# Replacements in a nanobody designed against a bacterial anti-sigma factor antagonist

The target was a bacterial anti-sigma factor antagonist: MEGASVNFEIADHEIDDVTHVIELAGEVDLYTAPEFKDRLVALIDQGKRRLVVDLSRTTFIDSTTLGVLVGGVKRLRPLGGALALVCSDANILKIFEITGLDRVFPIYRTRAEALAAVAETAS

The starting nanobody, numbered sequentially along its chain, was: QLQLVESGGGLVQAGGSMRLSCAASGSGDIISGGWHRQAPGKQRELVAAIIEDFTTYDDSVKGRFTISRDNTKNTVYLQMNSLKVEDTAVYYCARLVFEGGEIVFYWGQGTQVTVSS

Co-folded model of the target and the binder:
């Protein structure tokens, strides 16, 4: 069993045929954002339309991460899809407030809230 | 450290147009640019923001205001058309910068925009 700490992790969890959670942990930056982007794009290409990006374990994000999130919304909108975030970190939330991205995709404190919201919006 | 130079603003008649500018100089990885405004007795609110080619607007200004940038001058612009009396406020340029492992917010000094009827 591995016991090493990991600076960046990404996991995805299928909820149903069209709904998926992408969980990020650690730092999401220039060097790690390509994996996040590839995963998000692949899920959309596979037919997912209701995406939750869970940032609860994320310690840092940058402009590259913001670009991936914006790109996800741009891909989902013509398909009638939705993207929601899970985040409670005050510093990360301030980034979304300053950039206005909290008006582009809703942000929830829990995964359960985000999943409920994307089910309603995408239907 | 980042320095911001705001320009534009002043008095304009309702229905008129005005452009605000916010030039940035210095070091740091600039993540976004935007404008917030604060009317007397009100909270500061987002007006418009830009990151890469993605733009966001407050509902009260959509269709009337356009944010843009000129990367060669490291400058963001807010073109304000069809101005209304309720647009009267101090407008603050905001830049979000990644420096030394931290996200740092830089605010301009504020530019008064007054729209007369």
């Amino acid at each position: 069993m591995e016991g090493a700490s990991v600076n960046f992790e990404i996991a995805d969890h299928e909820i149903d045929d069209v709904t998926h959670v992408i969980e990020l942990a650690g730092e999401v930056d220039l060097y790690t954002a390509p994996e996040f982007k590839d995963r998000l794009v692949a899920l959309i290409d596979q037919g997912k339309r209701r995406l939750v990006v869970d940032l609860s374990r994320t310690t840092f994000i940058d402009s590259t991460t913001l670009g991936v999130l914006v790109g996800g919304v741009k891909r989902l909108r013509p398909l009638g899809g939705a993207l929601a975030l899970v985040c409670s970190d005050a510093n990360i939330l301030k980034i979304f407030e300053i950039t206005g991205l909290d008006r582009v995709f809703p942000i929830y404190r829990t995964r359960a809230e985000a999943l409920a919201a994307v089910a309603e919006t995408a239907s | 450290q980042l320095q911001l130079v705001e320009s534009g603003g002043g008095l304009v008649q309702a229905g008129g147009s005005m452009r605000l500018s916010c030039a940035a100089s210095g070091s740091g990885d600039i993540i976004s640019g935007g404008w917030h405004r604060q009317a007397p007795g009100k909270q500061r609110e987002l007006v418009a923001a830009i990151i890469e080619d993605f733009t966001t607007y407050d509902d009260s200004v959509k269709g009337r205001f356009t944010i843009s940038r000129d990367n060669t001058k490291n400058t963001v612009y807010l073109q304000m058309n069809s101005l209304k009396v309720e647009d009267t406020a101090v407008y603050y340029c905001a830049r979000l910068v990644f420096e030394g492992g931290e996200i740092v917010f830089y605010w301009g000094q504020g530019t008064q925009v007054t729209v007369s009827s």

All structures and outcomes were computed, and nothing was measured in the laboratory.

## Round 1: D53E

In terms of predicted binding, D53E made the binder inferior to the starting design. D53, in CDR2, had formed a salt bridge with target K74, but the variant could not be placed reliably on the target. Glutamate keeps the charge, so its extra length may have been the difficulty. D53 was retained.

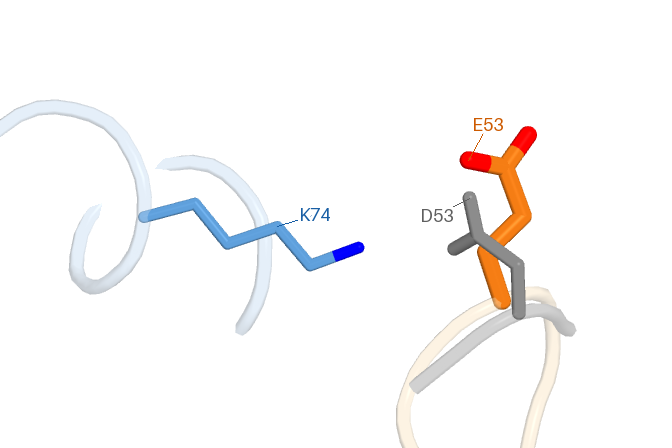
D53E near target K74, with the variant laid onto the earlier pose (old side chain gray, new one orange, target residues blue). Dashes in these pictures mark polar contacts in a single prediction; the text counts only contacts that most of the models share.

## Round 2: F98R and F105V

Modelled engagement of the target by the F98R and F105V variant intensified, and it became the running best. Both CDR3 positions kept their partners: R98 lay against target F60, and V105 against target K94 and I98. In CDR2, binder I51 reached target T99, while E52 and T56 gained hydrogen bonds to target S63 and the T99 backbone, respectively. The binder may have settled more closely, though neither replacement could be credited alone.

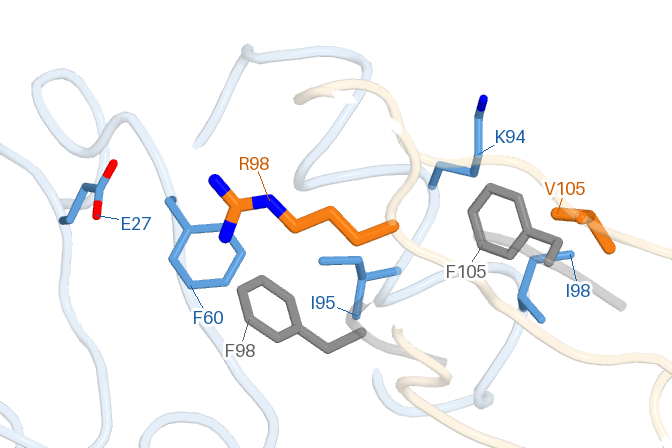
F98R and F105V with target E27, F60, K94, I95 and I98.

## Round 3: E52G and I103A

On this prediction, E52G with I103A made binding stronger, and both were carried forward. Glycine in CDR2 gave up the hydrogen bond to target S63. In CDR3, A103 preserved isoleucine's backbone hydrogen bond to target K94 and its contact with I95, while binder I31 newly met target F60. Removing bulk at one or both sites plausibly outweighed the lost bond.

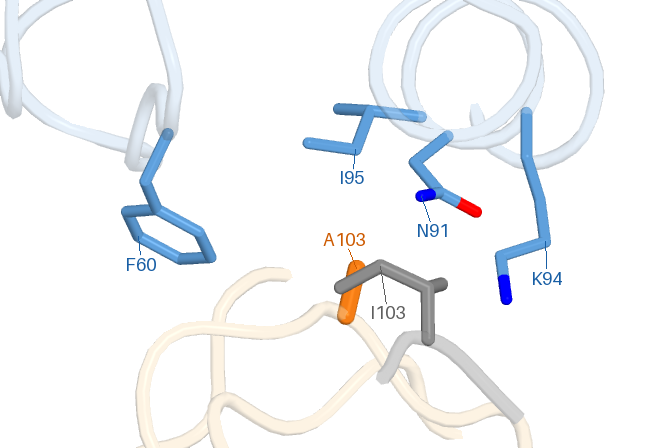
I103A with target F60, N91, K94 and I95.

## Round 4: G52A and L96D

G52A with L96D seemed to hurt predicted binding greatly, and the pair was discarded. L96, in CDR3, had rested against target I95 and I98. The variant adopted a different pose, with D96 forming a salt bridge to target R49 and residue 52 grazing target R50 instead of S63. Burying a charge against two isoleucines is costly and may have displaced the binder, although G52A could have contributed.

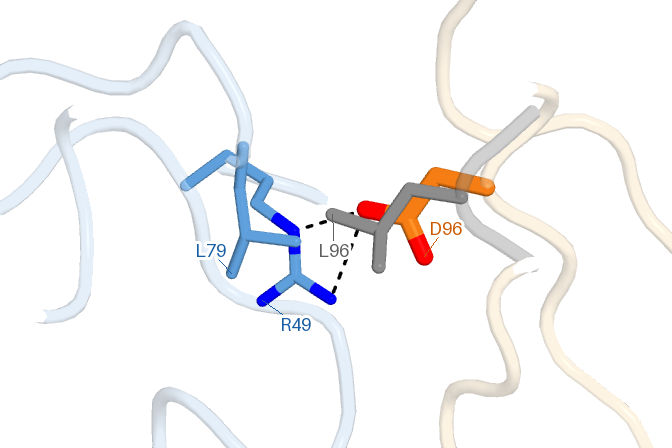
L96D with target R49 and L79, the old binder laid onto the new pose.

## Round 5: S32D and E102D

The computed effect of S32D with E102D on binding, judged against the running best, was a large reduction, and neither was kept. Residue 32, in CDR1, exchanged a marginal contact with target T99 for one with S63, and residue 102, in CDR3, still skimmed target N91 but no longer F60. Binder T56 lost its contact with target L101. These modest changes did not explain so large a decline.

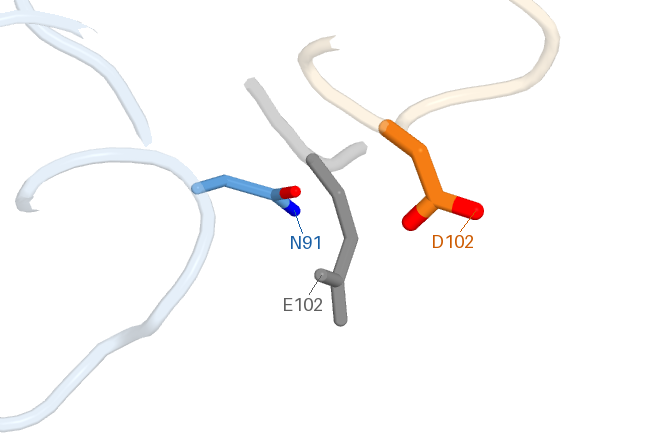
E102D with target N91, the old binder laid onto the new pose.

## Round 6: G33M

For binding the target, G33M was predicted to make the binder superior to the running best, and it was adopted. Neither residue at this CDR1 position made a persistent target contact. Elsewhere, binder I31, L46 and F54 gained contacts with target I95, T99 and L66, respectively, while binder A49 lost target T99 and T56 lost both its hydrogen bond there and its contact with target L101. Methionine presumably acted indirectly, perhaps by supporting the binder's loops.

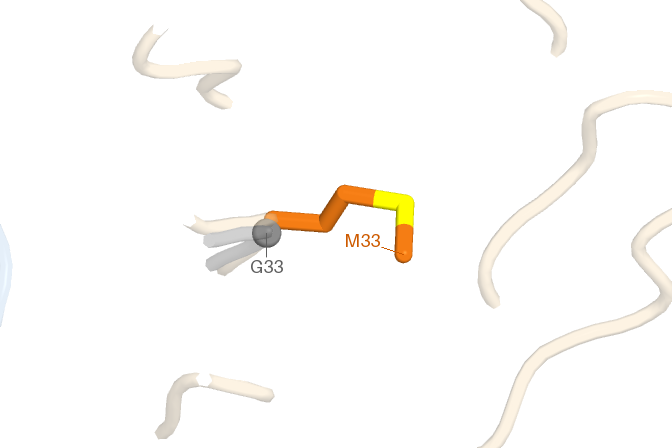
G33M, with no target residue close enough to be drawn.

## Round 7: A103L

Predicted engagement by the A103L variant waned sharply, so alanine stayed. Leucine maintained contact with target I95 and added F60, but the backbone hydrogen bond to target K94 disappeared. Binder L96 also parted from target I98, although A49 regained target T99. The larger side chain may have held CDR3 away from the target helix, consistent with the earlier gain when isoleucine was shortened.

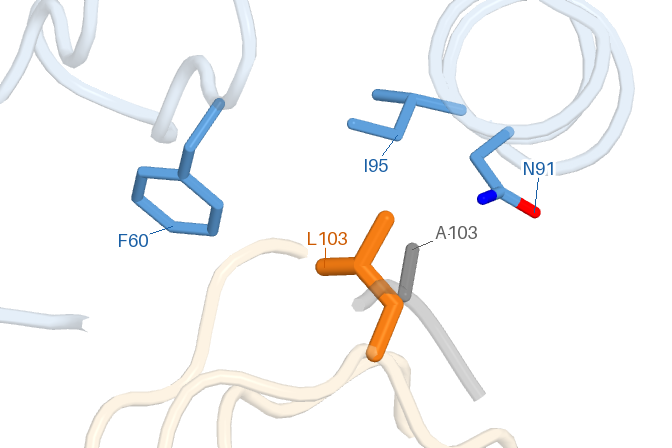
A103L with target F60, N91 and I95.

## Round 8: T56N

T56N was expected to make binding stronger, and it entered the running best. By this stage T56, in CDR2, only brushed target T99. Asparagine formed hydrogen bonds to the backbone of target T99 and G100 and lay against L101. Its amide, which can both donate and accept hydrogen bonds, apparently suited the backbone exposed where this helix ends.

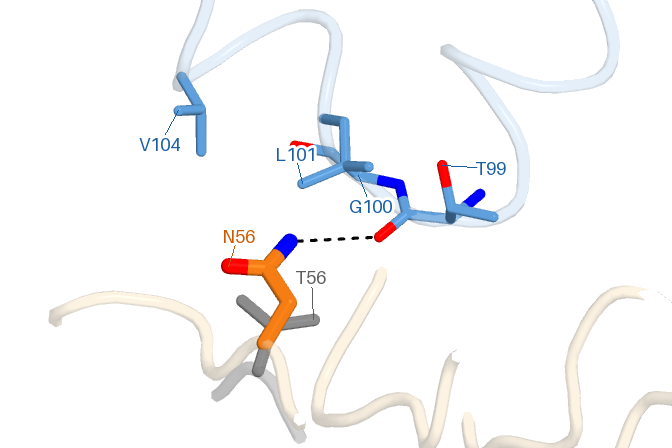
T56N with target T99, G100, L101 and V104.

## Round 9: I31N and N56W

I31N with N56W appeared to harm modelled binding severely and was dropped. No dependable pose emerged, so the new contacts were unknown. I31, in CDR1, had covered target F60 and I95, and N56 had bonded to the backbone of target T99 and G100. A polar group on that hydrophobic patch, a bulky ring replacing the amide, or both could have been responsible.

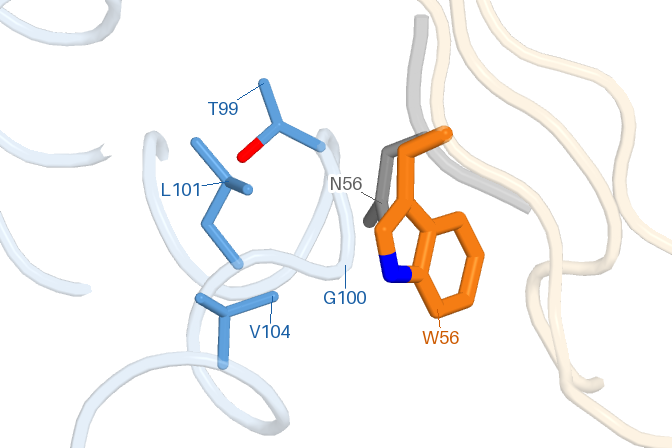
N56W with target T99, G100, L101 and V104, the variant laid onto the earlier pose.

## Round 10: S32Y and G52Q

Relative to the running best, S32Y with G52Q brought a large reduction in predicted binding and was not retained. Both original residues had made only glancing contacts. Y32 now lay against target I98 and T99, bonding to the I98 backbone, and Q52 formed hydrogen bonds with target S63 and T64. However, binder I31 traded target I95 for D62, and L46 lost target T99 and G100. The larger side chains seemingly won their contacts at the expense of existing packing.

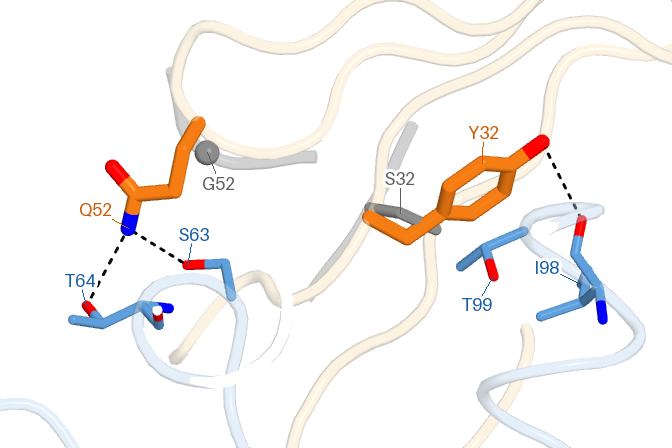
S32Y and G52Q with target S63, T64, I98 and T99.

## Round 11: G100R

In computed binding, G100R left the binder on par with the running best, which stood unchanged. Neither glycine nor arginine at this CDR3 position engaged the target consistently, suggesting that the side chain faced solvent. Binder E102 lost its contact with target N91 at no evident cost.

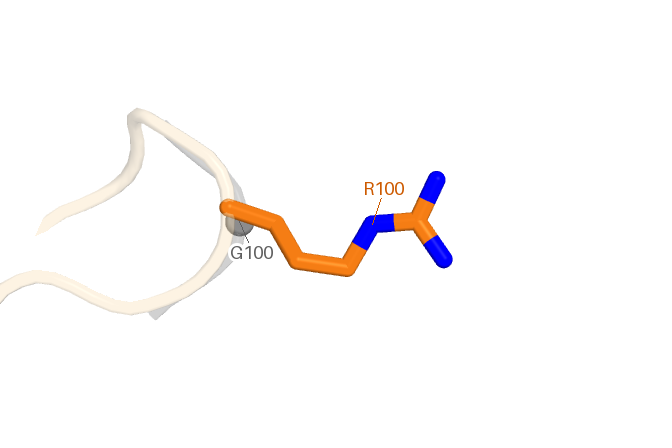
Binder replacement G100R, with no target residue near enough to be drawn.

## Round 12: R98L

Engagement by the R98L variant was predicted to fall steeply, and arginine was kept. In the running best, R98 both lay against target F60 and formed a salt bridge with E27. Leucine preserved only the F60 contact. Binder I31, I51 and F54 also lost target F60, L101 and L66, respectively, though V105 regained target K94. The charge pair probably helped to position the wider interface.

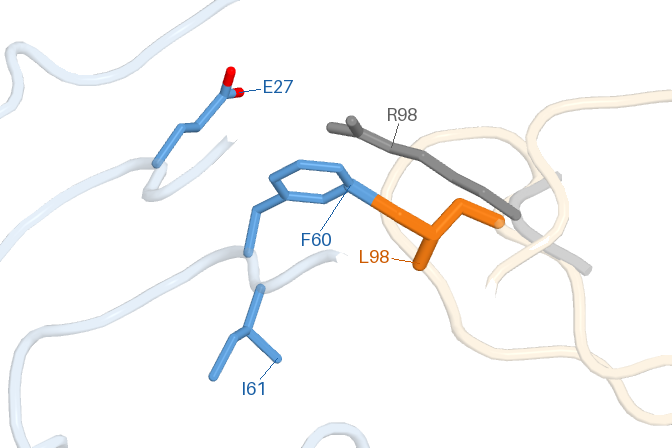
R98L with target E27, F60 and I61.

## Round 13: I31L and N56W

On this prediction, I31L with N56W made binding much weaker, and neither was adopted. L31 met target D62 instead of F60 and I95. W56 leaned on target R103 and V104, giving up asparagine's hydrogen bonds. Binder framework residue H36 lost target I98 and I51 lost target S63, while F54 gained target G71. Both N56W variants fared badly, but each also altered I31, so the cause remained unresolved.

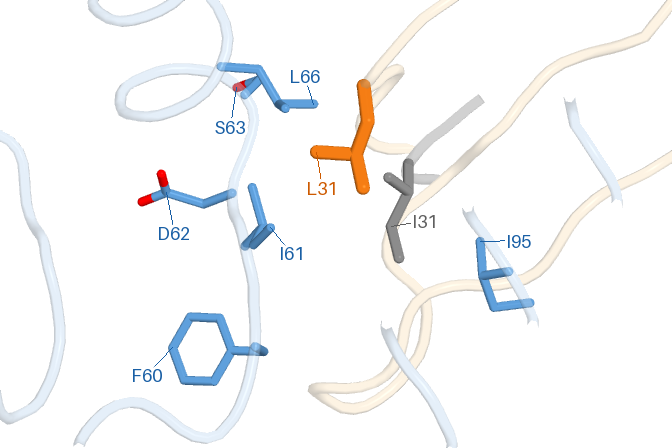
I31L with target F60, I61, D62, S63, L66 and I95.

## Round 14: E102V

E102V seemed not to matter for predicted binding and was not carried forward. Valine rested against target N91 as glutamate had, which suggested that this contact did not depend on a negative charge.

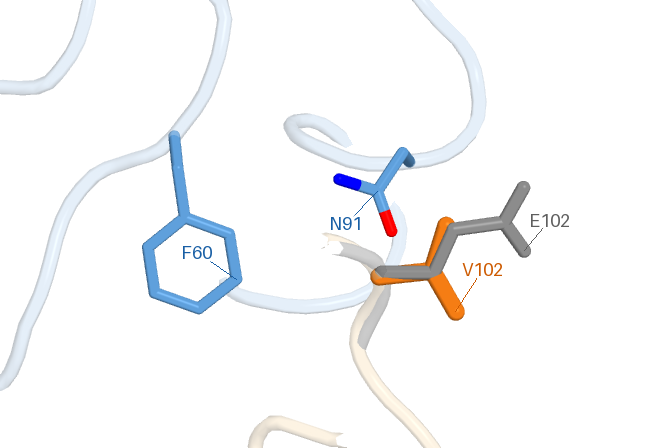
E102V with target F60 and N91.

## Round 15: G101F

The modelled effect of G101F on binding was about neutral, and glycine remained. G101, in CDR3, had lightly touched target T59, F60 and N91. F101 made a backbone hydrogen bond to target N91, while binder E102 lost contact with that residue. The ring itself apparently added little.

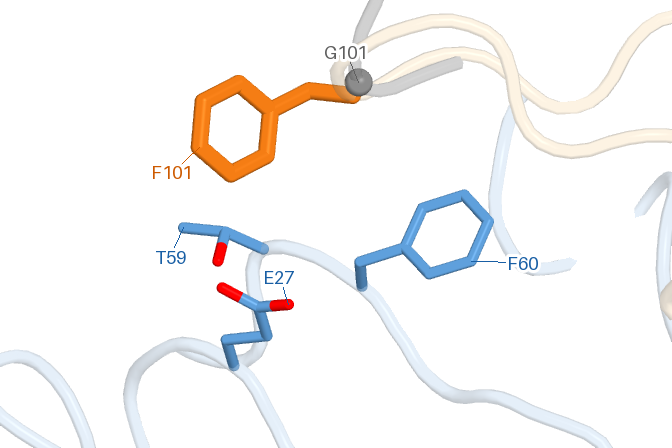
G101F with target E27, T59 and F60.

## Round 16: A103G

In terms of expected binding, A103G put the binder level with the running best, which kept alanine. Glycine preserved the backbone hydrogen bonds to target N91 and K94 but lost the contact with I95, and binder R98 gained a salt bridge with target D29. The backbone at this position seemed to matter more than the methyl group.

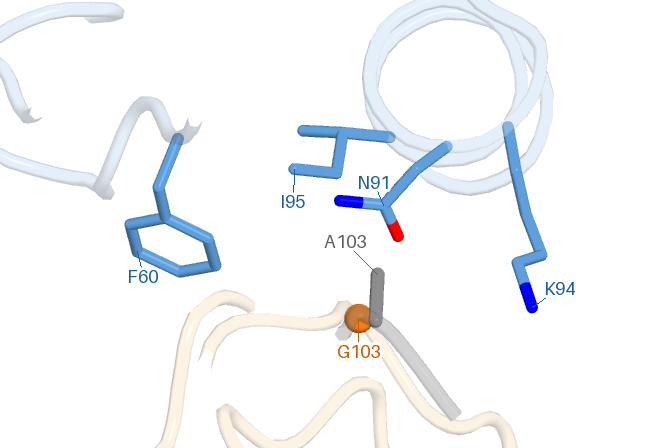
A103G with target F60, N91, K94 and I95.

## Round 17: F54Y and L96F

Computed engagement by the F54Y and L96F variant waned greatly, and the pair was rejected. In CDR2, Y54 held target V70 and L101 but lost L66 and G67. F96 added target K94 to leucine's partners, I95 and I98, yet binder I31 lost target I95 and H36 lost its hydrogen bond and packing with target I98. A hydroxyl on a nonpolar surface, crowding by the new ring at 96, or both may explain the result.

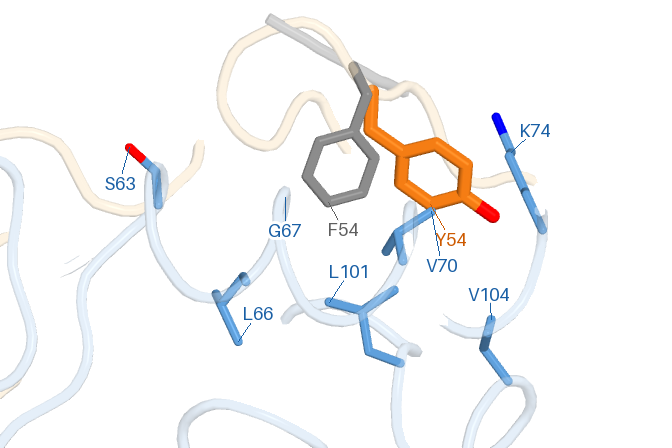
F54Y with target S63, L66, G67, V70, K74, L101 and V104.

## The final design

The best design overall emerged in round 8. It carried G33M, E52G, T56N, F98R, I103A and F105V, and its predicted binding was far better than that of the start.

Final sequence: QLQLVESGGGLVQAGGSMRLSCAASGSGDIISMGWHRQAPGKQRELVAAIIGDFTNYDDSVKGRFTISRDNTKNTVYLQMNSLKVEDTAVYYCARLVREGGEAVVYWGQGTQVTVSS

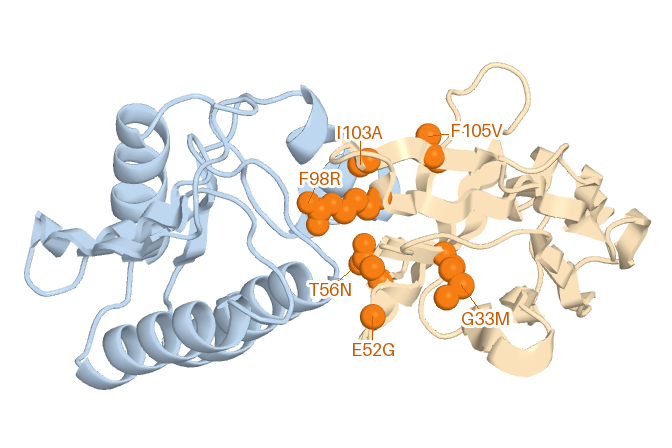
The final complex, with the target pale blue, the binder pale orange and side chains that differ from the start as orange spheres.

## What the predictions favored

The predictions favored nonpolar cover for the target's hydrophobic surface: binder I31 on target F60 and I95, binder L96, V105 and W107 around target I98, and binder I51 and F54 on target L66 and L101. Polar anchors surrounded this cover. The best supported were an asparagine at binder position 56, bonding to the backbone of target T99 and G100, and an arginine at binder position 98, pairing with target E27. Binder D58 also paired with target R103, and H36 bonded to the target I98 backbone, though neither was varied.

Within the binder, the predictions also preferred methionine to glycine at 33, aspartate to glutamate at 53, and a small residue at 103, while positions 100 to 102 tolerated the single replacements tried. They argued against leucine at 98 or 103. On the weaker evidence of paired replacements, they also argued against replacing I31 or S32, enlarging G52, or placing tyrosine at 54, tryptophan at 56, or a negative charge or aromatic ring at 96.